# Fitting a minibinder to a GTP-binding protein

The starting design was a 64-residue minibinder with three helices, modelled against a GTP-binding protein. All structures here were computed, and every verdict on binding rests on prediction rather than measurement.

Target sequence: MKKCTILVTGSRSINSDADMLKIHDLLDSCSDQIISQGKLLDALIHGDAVGVDRICAEWCTPRSVIPKSFPIPQDYYDKYGKGAGVRRNQDMLEHLLELRAKGQDVYGLAFWDGSSNGTRDMITRMKASGLAVQVHLLGKPKSKRLI

Starting design: MSAAELDFLESMLDILFALLKQGAISREFYIAARNFIIIYMAINNPDYFDDDDDEEARRRRRRQ

Modelled complex:
Amino acid sequence: MKKCTILVTGSRSINSDADMLKIHDLLDSCSDQIISQGKLLDALIHGDAVGVDRICAEWCTPRSVIPKSFPIPQDYYDKYGKGAGVRRNQDMLEHLLELRAKGQDVYGLAFWDGSSNGTRDMITRMKASGLAVQVHLLGKPKSKRLI
Amino acid sequence: MSAAELDFLESMLDILFALLKQGAISREFYIAARNFIIIYMAINNPDYFDDDDDEEARRRRRRQ
């Protein structure tokens, strides 16, 4: 049976109960599509951040999907400052690409508020790697107004 | 960092992505160049990756 792994990324601002229900419904739909193709959803890669990452990790618990957590290493804060999270995102992507090289099907799934630059960067990196990426707009995007 | 400098760096990221898709640069070079620009932006524009409104509140709660 062909194994599949999903990488999830998303804006930290997406953290409401309503957002959680929407994310879980979208993950259920993605899982159902994979199962309908005769494949096994084996794991879900996430960054262990507040919001989307932890919502997706909670989704895994009752479903026999392995949550693979990539929290920001402490030395990344020292080395990269405010770029630490982006640097960790590259580690997540490298792991997903290793799984693809070993014969898994791999997918990207982004839950984005439309403005978060960390999520935008991760979407761009996944696309640059040739991944199929689904982007779902959730939450209220911040808008800039000039007086 | 000025809005013009930020716009310039974001344009550089777009150019790097286009060059990668054209096969003009390797994936390794793209990743390295993108990481350099992103870290430079994070250092010189600290709010660029701080989209979470409660970061200051979290620091204040930990003060005891």

The binder's first helix rested Phe17 and Leu20 near the target's Ala128. Its second helix made the broadest contact, reaching from the target's Ser129 past Asp121 and Arg125 to Val86 and Tyr80. The following loop placed the binder's Tyr48 and Phe49 against the target's Asn117.

## 1. Arg34Phe and Ile39Met

The binder's Arg34 formed a salt bridge with the target's Asp121 and lay against Thr124 and the like-charged Arg125. Its Ile39 touched the target's Tyr80. Swapping both ranked far worse, and the starting design remained the running best. The variant could not be placed reliably on the target, so no new contacts could explain the result.

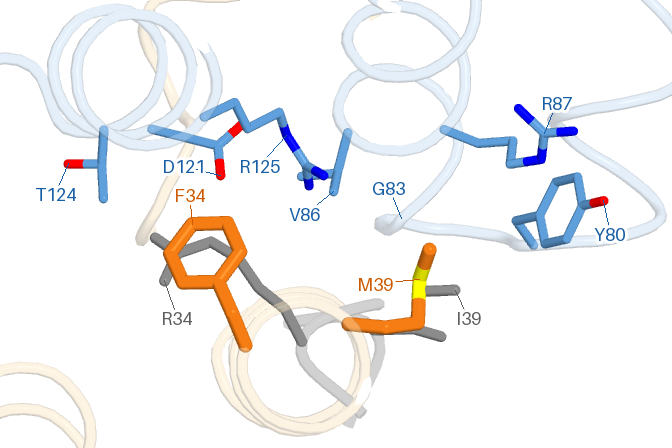
Arg34Phe and Ile39Met near the target's Tyr80, Asp121 and Arg125, with old side chains gray, new ones orange and target residues blue. These views use one predicted model apiece and draw its polar contacts as dashes; some don't hold up in repeat predictions, and the text doesn't count them.

## 2. Arg27Leu and Arg60Tyr

Arg27, in the binder's second helix, hydrogen-bonded to the target's Ser129, while Arg60, in the third, had no lasting contact. Predicted binding was essentially unchanged, and neither swap was kept. In a shifted pose, Leu27 leaned on Ser129 and Tyr60 stayed free, suggesting that the hydrogen bond was dispensable.

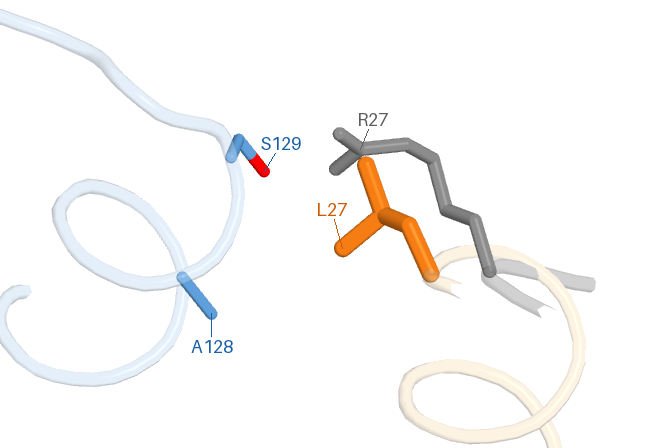
Arg27Leu beside the target's Ala128 and Ser129.

## 3. Arg34Phe and Asn35Thr

Here the binder's Arg34, paired with the target's Asp121, was swapped along with its neighbor Asn35, which hydrogen-bonded to the target's Arg125. The variant ranked worse and was dropped. The pose moved, and Thr35 bonded to both Gln90 and Arg125 of the target. Phe34 still touched Asp121 but could not pair with its charge, a plausible cause of the decline.

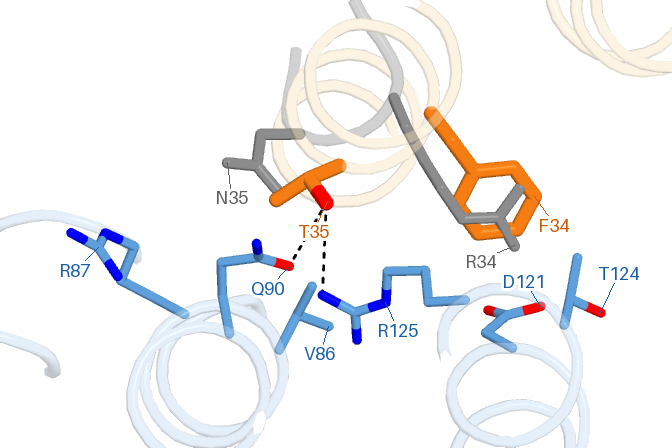
Arg34Phe and Asn35Thr among the target's Gln90, Asp121 and Arg125.

## 4. Arg27Leu and Ile39Met

The binder's Arg27 bonded to the target's Ser129, and its Ile39 met Tyr80, toward opposite ends of the second helix. Together the swaps were predicted to boost binding, giving a new running best. Leu27 covered the target's Ala128 and Ser129, while Met39 reached Gly83 as well as Tyr80. Flexible methionine may fit this surface better than branched isoleucine, though neither swap was tested alone.

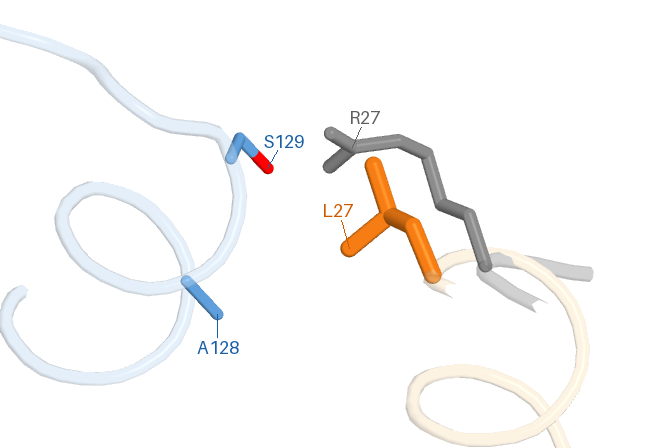
Arg27Leu next to the target's Ala128 and Ser129.

## 5. Asp14Glu, Tyr48His and Arg58Met

The binder's Asp14 grazed the target's Arg145, Tyr48 lay against Asn117 and bonded to it through the backbone, and Arg58 touched Tyr77. Predicted binding was reduced, so the swaps were discarded. Glu14 found no stable partner, Met58 kept the Tyr77 contact, and His48 added a hydrogen bond to Asn117. The pose shifted, however, separating the binder's Phe17 and Phe49 from the target's Thr124 and Val86, which perhaps outweighed the new bond.

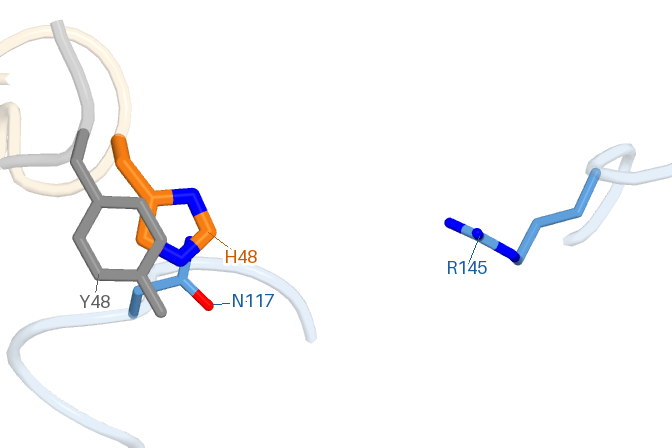
Tyr48His with the target's Asn117 and Arg145.

## 6. Leu20Arg and Asn35Thr

Leu20, in the binder's first helix, rested on the target's Ala128, and Asn35 bonded to Arg125. This variant ranked better and became the running best. Arg20 preserved the Ala128 contact and added a hydrogen bond to its backbone, while Thr35 bonded to both Gln90 and Arg125 of the target. Either addition may have helped, since each supplied a polar link without sacrificing the original partner.

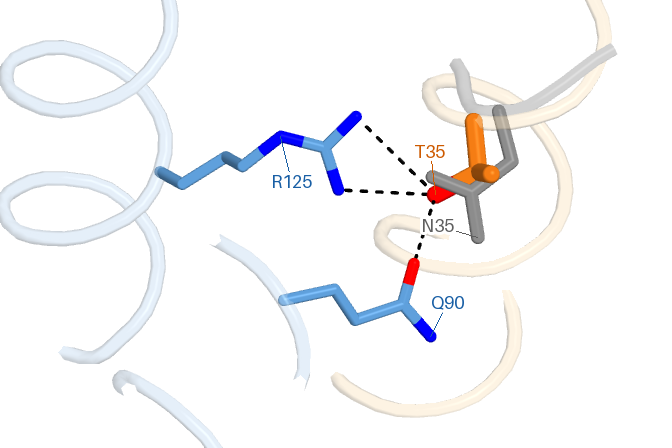
Asn35Thr with the target's Gln90 and Arg125.

## 7. Lys21Phe and Arg60Tyr

The binder's Lys21 only brushed the target's Lys127, and Arg60 now lay against Tyr77. The pair was predicted to be harmful and was set aside. Phe21 had no persistent partner, whereas Tyr60 retained Tyr77 and bonded to the target's Asp78. These contacts do not readily explain the loss.

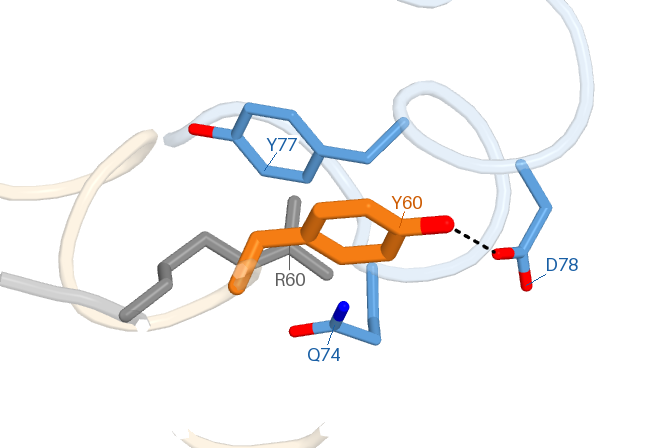
Arg60Tyr near the target's Gln74, Tyr77 and Asp78.

## 8. Arg34Phe and Arg60Tyr

Before these swaps, the binder's Arg34 held its salt bridge to the target's Asp121 and Arg60 touched Tyr77. Predicted binding fell sharply, and the running best stood. Phe34 lay against the target's Asp121, Thr124 and Arg125, and Tyr60 moved to Gln74. The binder's Tyr48 gained hydrogen bonds, but these apparently could not make up for losses that included the salt bridge.

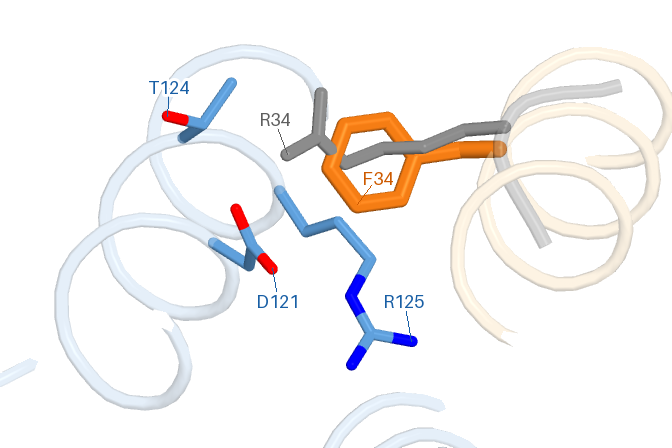
Arg34Phe against the target's Asp121, Thr124 and Arg125.

## 9. Arg34His and Phe49Ala

This variant altered Arg34, the partner of the target's Asp121, and the binder's loop residue Phe49, which covered the target's Val86, Asn117 and Gly118. It ranked far worse and was abandoned. In a shifted pose, His34 hydrogen-bonded to Asp121, but Ala49 made no sustained contact. Histidine is usually uncharged and alanine is too short to replace a ring, so both sites probably suffered.

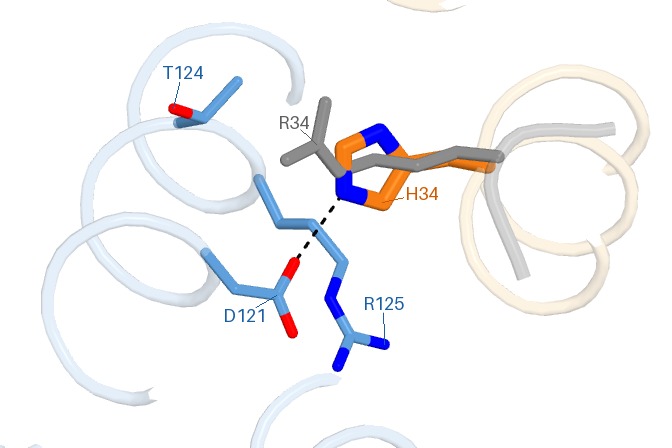
Arg34His beside the target's Asp121, Thr124 and Arg125.

## 10. Tyr30Phe, Ile38Ala and Ala57Gly

In the binder's second helix, Tyr30 touched the target's Ala128 and Ile38 met Val86 and Asp121; Ala57, in the third, had no regular partner. Predicted binding improved, and all three swaps entered the running best. Phe30 kept Ala128, Ala38 kept only Val86, and Gly57 stayed free. The binder resettled, bringing its Ile31 to the target's Leu93 and its Phe49 to Asp121. A smaller residue 38 may have allowed this, although its effect was not isolated.

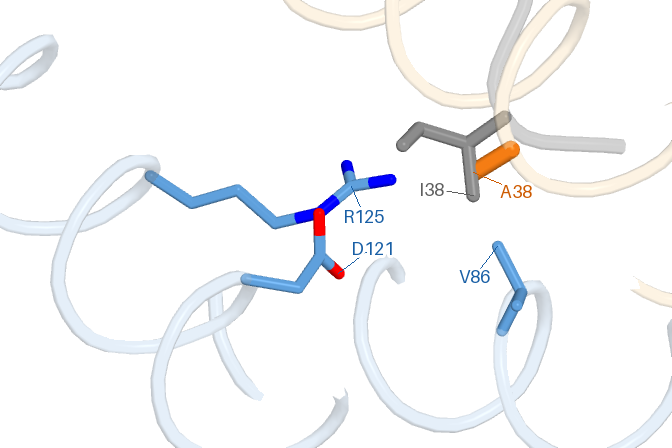
Ile38Ala near the target's Val86, Asp121 and Arg125.

## 11. Lys21Phe, Arg34Phe and Arg60Tyr

The binder's Lys21 skimmed the target's Lys127, Arg34 paired with Asp121, and Arg60 was again without a partner. The combination was predicted to diminish binding and was not retained. Neither Phe21 nor Tyr60 engaged the target, and Phe34 touched only Thr124 and Arg125. The missing salt bridge was the likeliest cost.

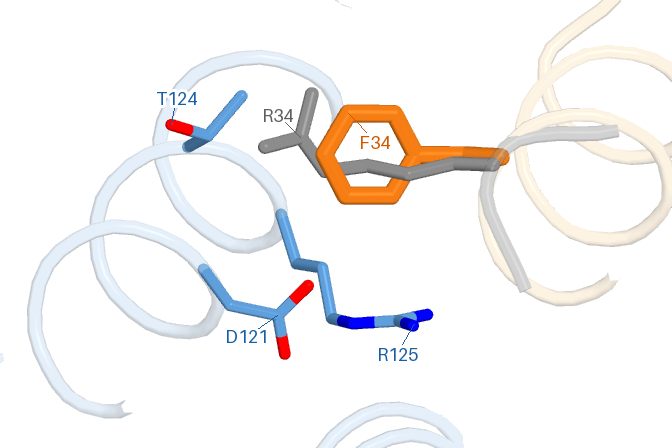
Arg34Phe with the target's Asp121, Thr124 and Arg125.

## 12. Arg34Phe, Tyr48Trp and Glu56Ala

The binder's Arg34 and Tyr48 engaged the target's Asp121 and Asn117, respectively, while Glu56 had no consistent contact. The variant ranked worse, leaving the running best in place. Trp48 preserved the Asn117 contacts and Ala56 remained free. Phe34 offered Asp121 no charge, and the binder's Phe49 slid from Asn117 toward the target's Gly85 and Gly118; either change could have mattered.

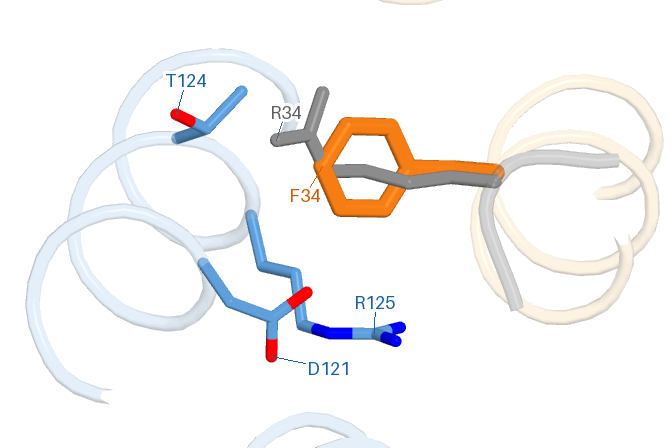
Arg34Phe alongside the target's Asp121, Thr124 and Arg125.

## 13. Arg34Phe and Tyr48Trp

The same swaps at the binder's Arg34 and Tyr48, partners of the target's Asp121 and Asn117, were made with Glu56 intact. Predicted binding was again reduced, and the pair was dropped. Phe34 and Trp48 sat as before, and the binder's Phe49 slid the same way. The previous decline therefore did not require Glu56Ala.

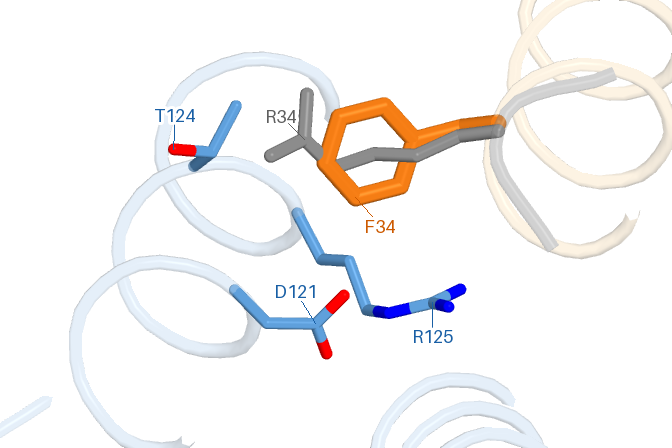
Arg34Phe facing the target's Asp121, Thr124 and Arg125.

## 14. Leu27Phe and Arg34Thr

The binder's Leu27 rested on the target's Ser129, and Arg34 reached across to Asp121. These swaps were predicted to be harmful and went no further. Phe27 spread over the target's Leu97, Ala128 and Ser129, while Thr34 bonded to Arg125 but left Asp121. The broader nonpolar contact seemingly did not repay the lost charge pair.

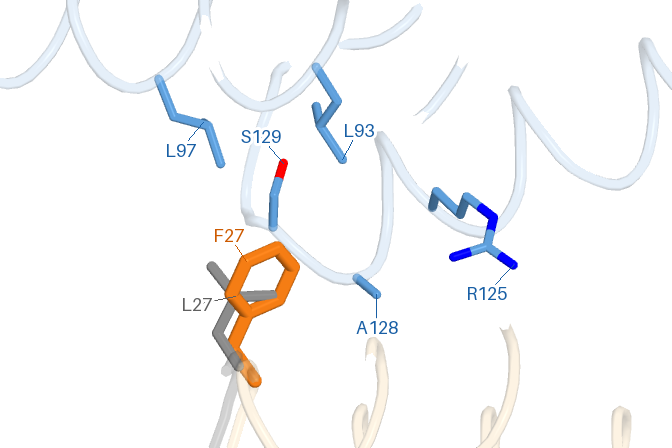
Leu27Phe among the target's Leu93, Leu97, Ala128 and Ser129.

## 15. Arg34Asp and Ala42Ser

The binder's Arg34 sat between the target's Asp121 and Arg125, and Ala42 lightly touched Lys82, Gly83 and Val86. The variant ranked worse and was passed over. Ser42 met Lys82, and Asp34 formed a salt bridge with Arg125 but lay close to the negative Asp121. Reversing the charge exchanged attraction and repulsion, apparently on poorer terms.

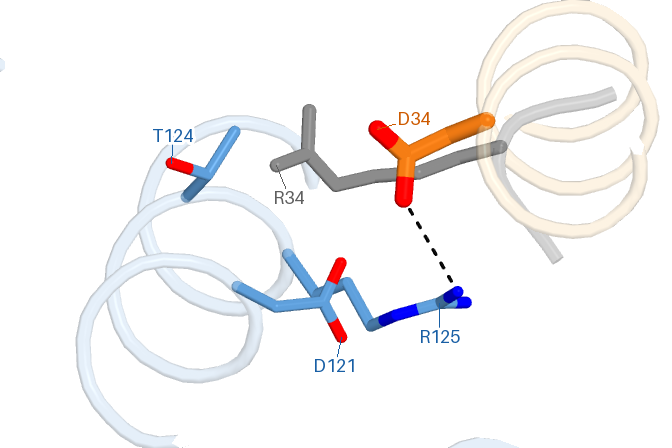
Arg34Asp with the target's Asp121, Thr124 and Arg125.

## 16. Tyr48Asn and Phe49Ala

In the binder's loop, Tyr48 held the target's Asn117, and Phe49 spanned Val86, Asn117 and Asp121. Predicted binding dropped steeply, so both rings stayed. Asn48 merely grazed the target's Lys82, Ala49 lost touch, and the binder's Asp51 released the target's Gly118 and Thr119. Even with Arg34 present, the interface seemed to need this aromatic anchor.

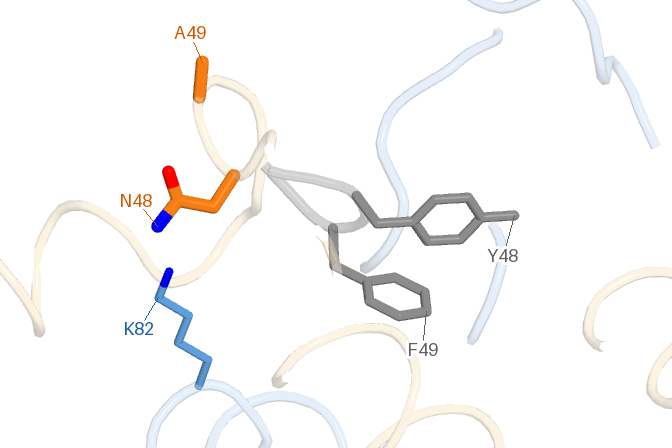
Tyr48Asn and Phe49Ala near the target's Lys82, with the old binder laid onto the new pose.

## 17. Glu56Ala and Arg60Tyr

Neither Glu56 nor Arg60, in the binder's third helix, had a dependable contact. The swaps were predicted to be harmless but brought no clear gain and were not kept. Both new residues touched the target's Tyr77, while the binder's Asp51 traded the target's Gly118 and Thr119 for Arg12 and Lys82. Gains and losses may have cancelled.

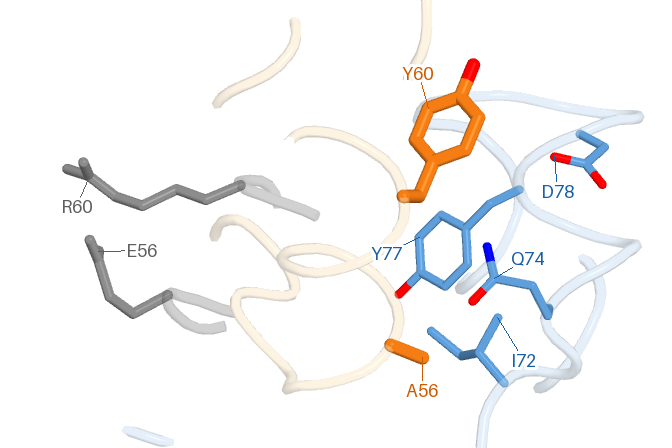
Glu56Ala and Arg60Tyr near the target's Gln74, Tyr77 and Asp78, with the old binder laid onto the new pose.

## 18. Arg34Met and Phe49Glu

The binder's Arg34 and Phe49 both met the target's Asp121, with Phe49 also covering Val86 and Asn117. This pairing ranked worse and was discarded. Met34 touched arginine's former partners without a salt bridge. Glu49 made backbone hydrogen bonds with the target's Asn117 and Gly118, but left Val86 and approached the negative Asp113. Lost packing and unfavorable charge probably both contributed.

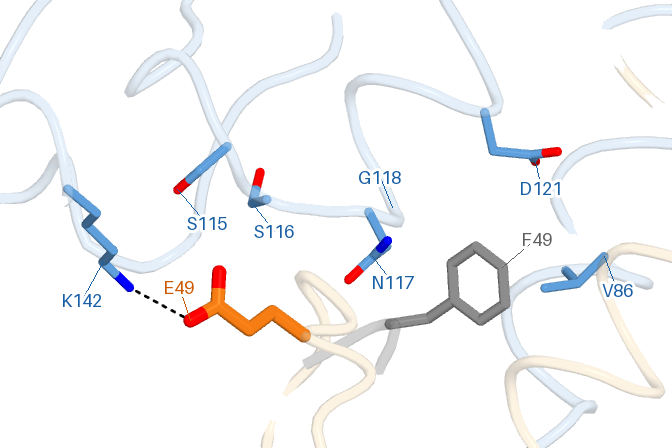
Phe49Glu near the target's Val86, Ser116, Asn117 and Gly118.

## 19. Phe30Arg, Arg34Glu and Met39Phe

Along the binder's second helix, Phe30 touched the target's Ala128, Arg34 paired with Asp121, and Met39 lay across Tyr80, Gly83, Val86 and Arg87. The swaps were predicted to diminish binding greatly and were not adopted. No trustworthy pose emerged, leaving the cause unresolved.

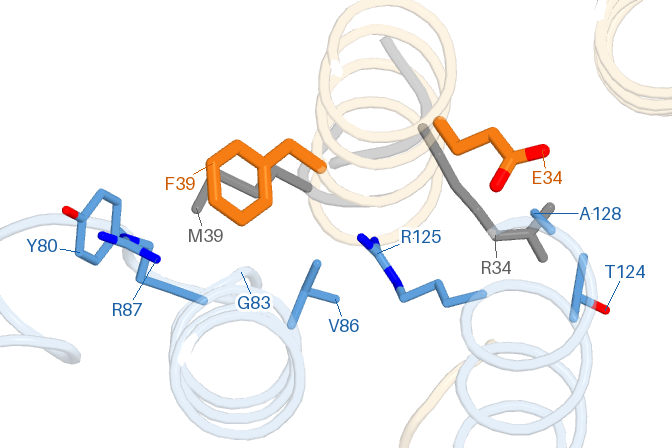
Arg34Glu and Met39Phe near the target's Tyr80, Val86, Arg125 and Ala128.

## The final design and what the target wants

The overall best was variant 10, which carried Leu20Arg, Arg27Leu, Tyr30Phe, Asn35Thr, Ile38Ala, Ile39Met and Ala57Gly. It ranked far better than the start, and its interface was predicted with confidence.

Final design: MSAAELDFLESMLDILFALRKQGAISLEFFIAARTFIAMYMAINNPDYFDDDDDEEGRRRRRRQ

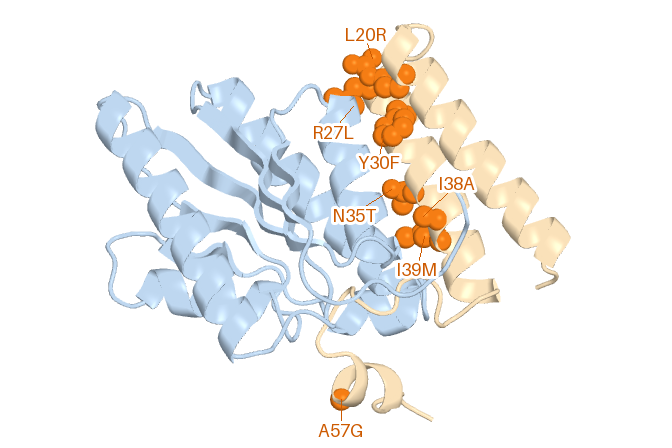
The whole final complex, with the target pale blue, the binder pale orange and side chains that differ from the start as orange spheres.

The predictions favored arginine at binder position 34, long and positive enough to pair with the target's Asp121 despite the nearby Arg125. Every variant replacing it ranked lower, although each also carried other swaps. They likewise favored the binder's Tyr48 and Phe49 over the target's Asn117 and Val86.

Around these anchors, the favored combinations offered nonpolar Leu27 and Phe30 to the target's Ser129 and Ala128, small Ala38 to Val86, and flexible Met39 to the surface around Tyr80. The binder's Arg20 supplied a hydrogen bond to the backbone of the target's Ala128, and its Thr35 linked the target's Gln90 and Arg125.

The predictions argued against neutralizing or reversing the charge at binder position 34, shrinking or charging position 49, and adding rings at positions 21 or 60, where they brought no evident benefit.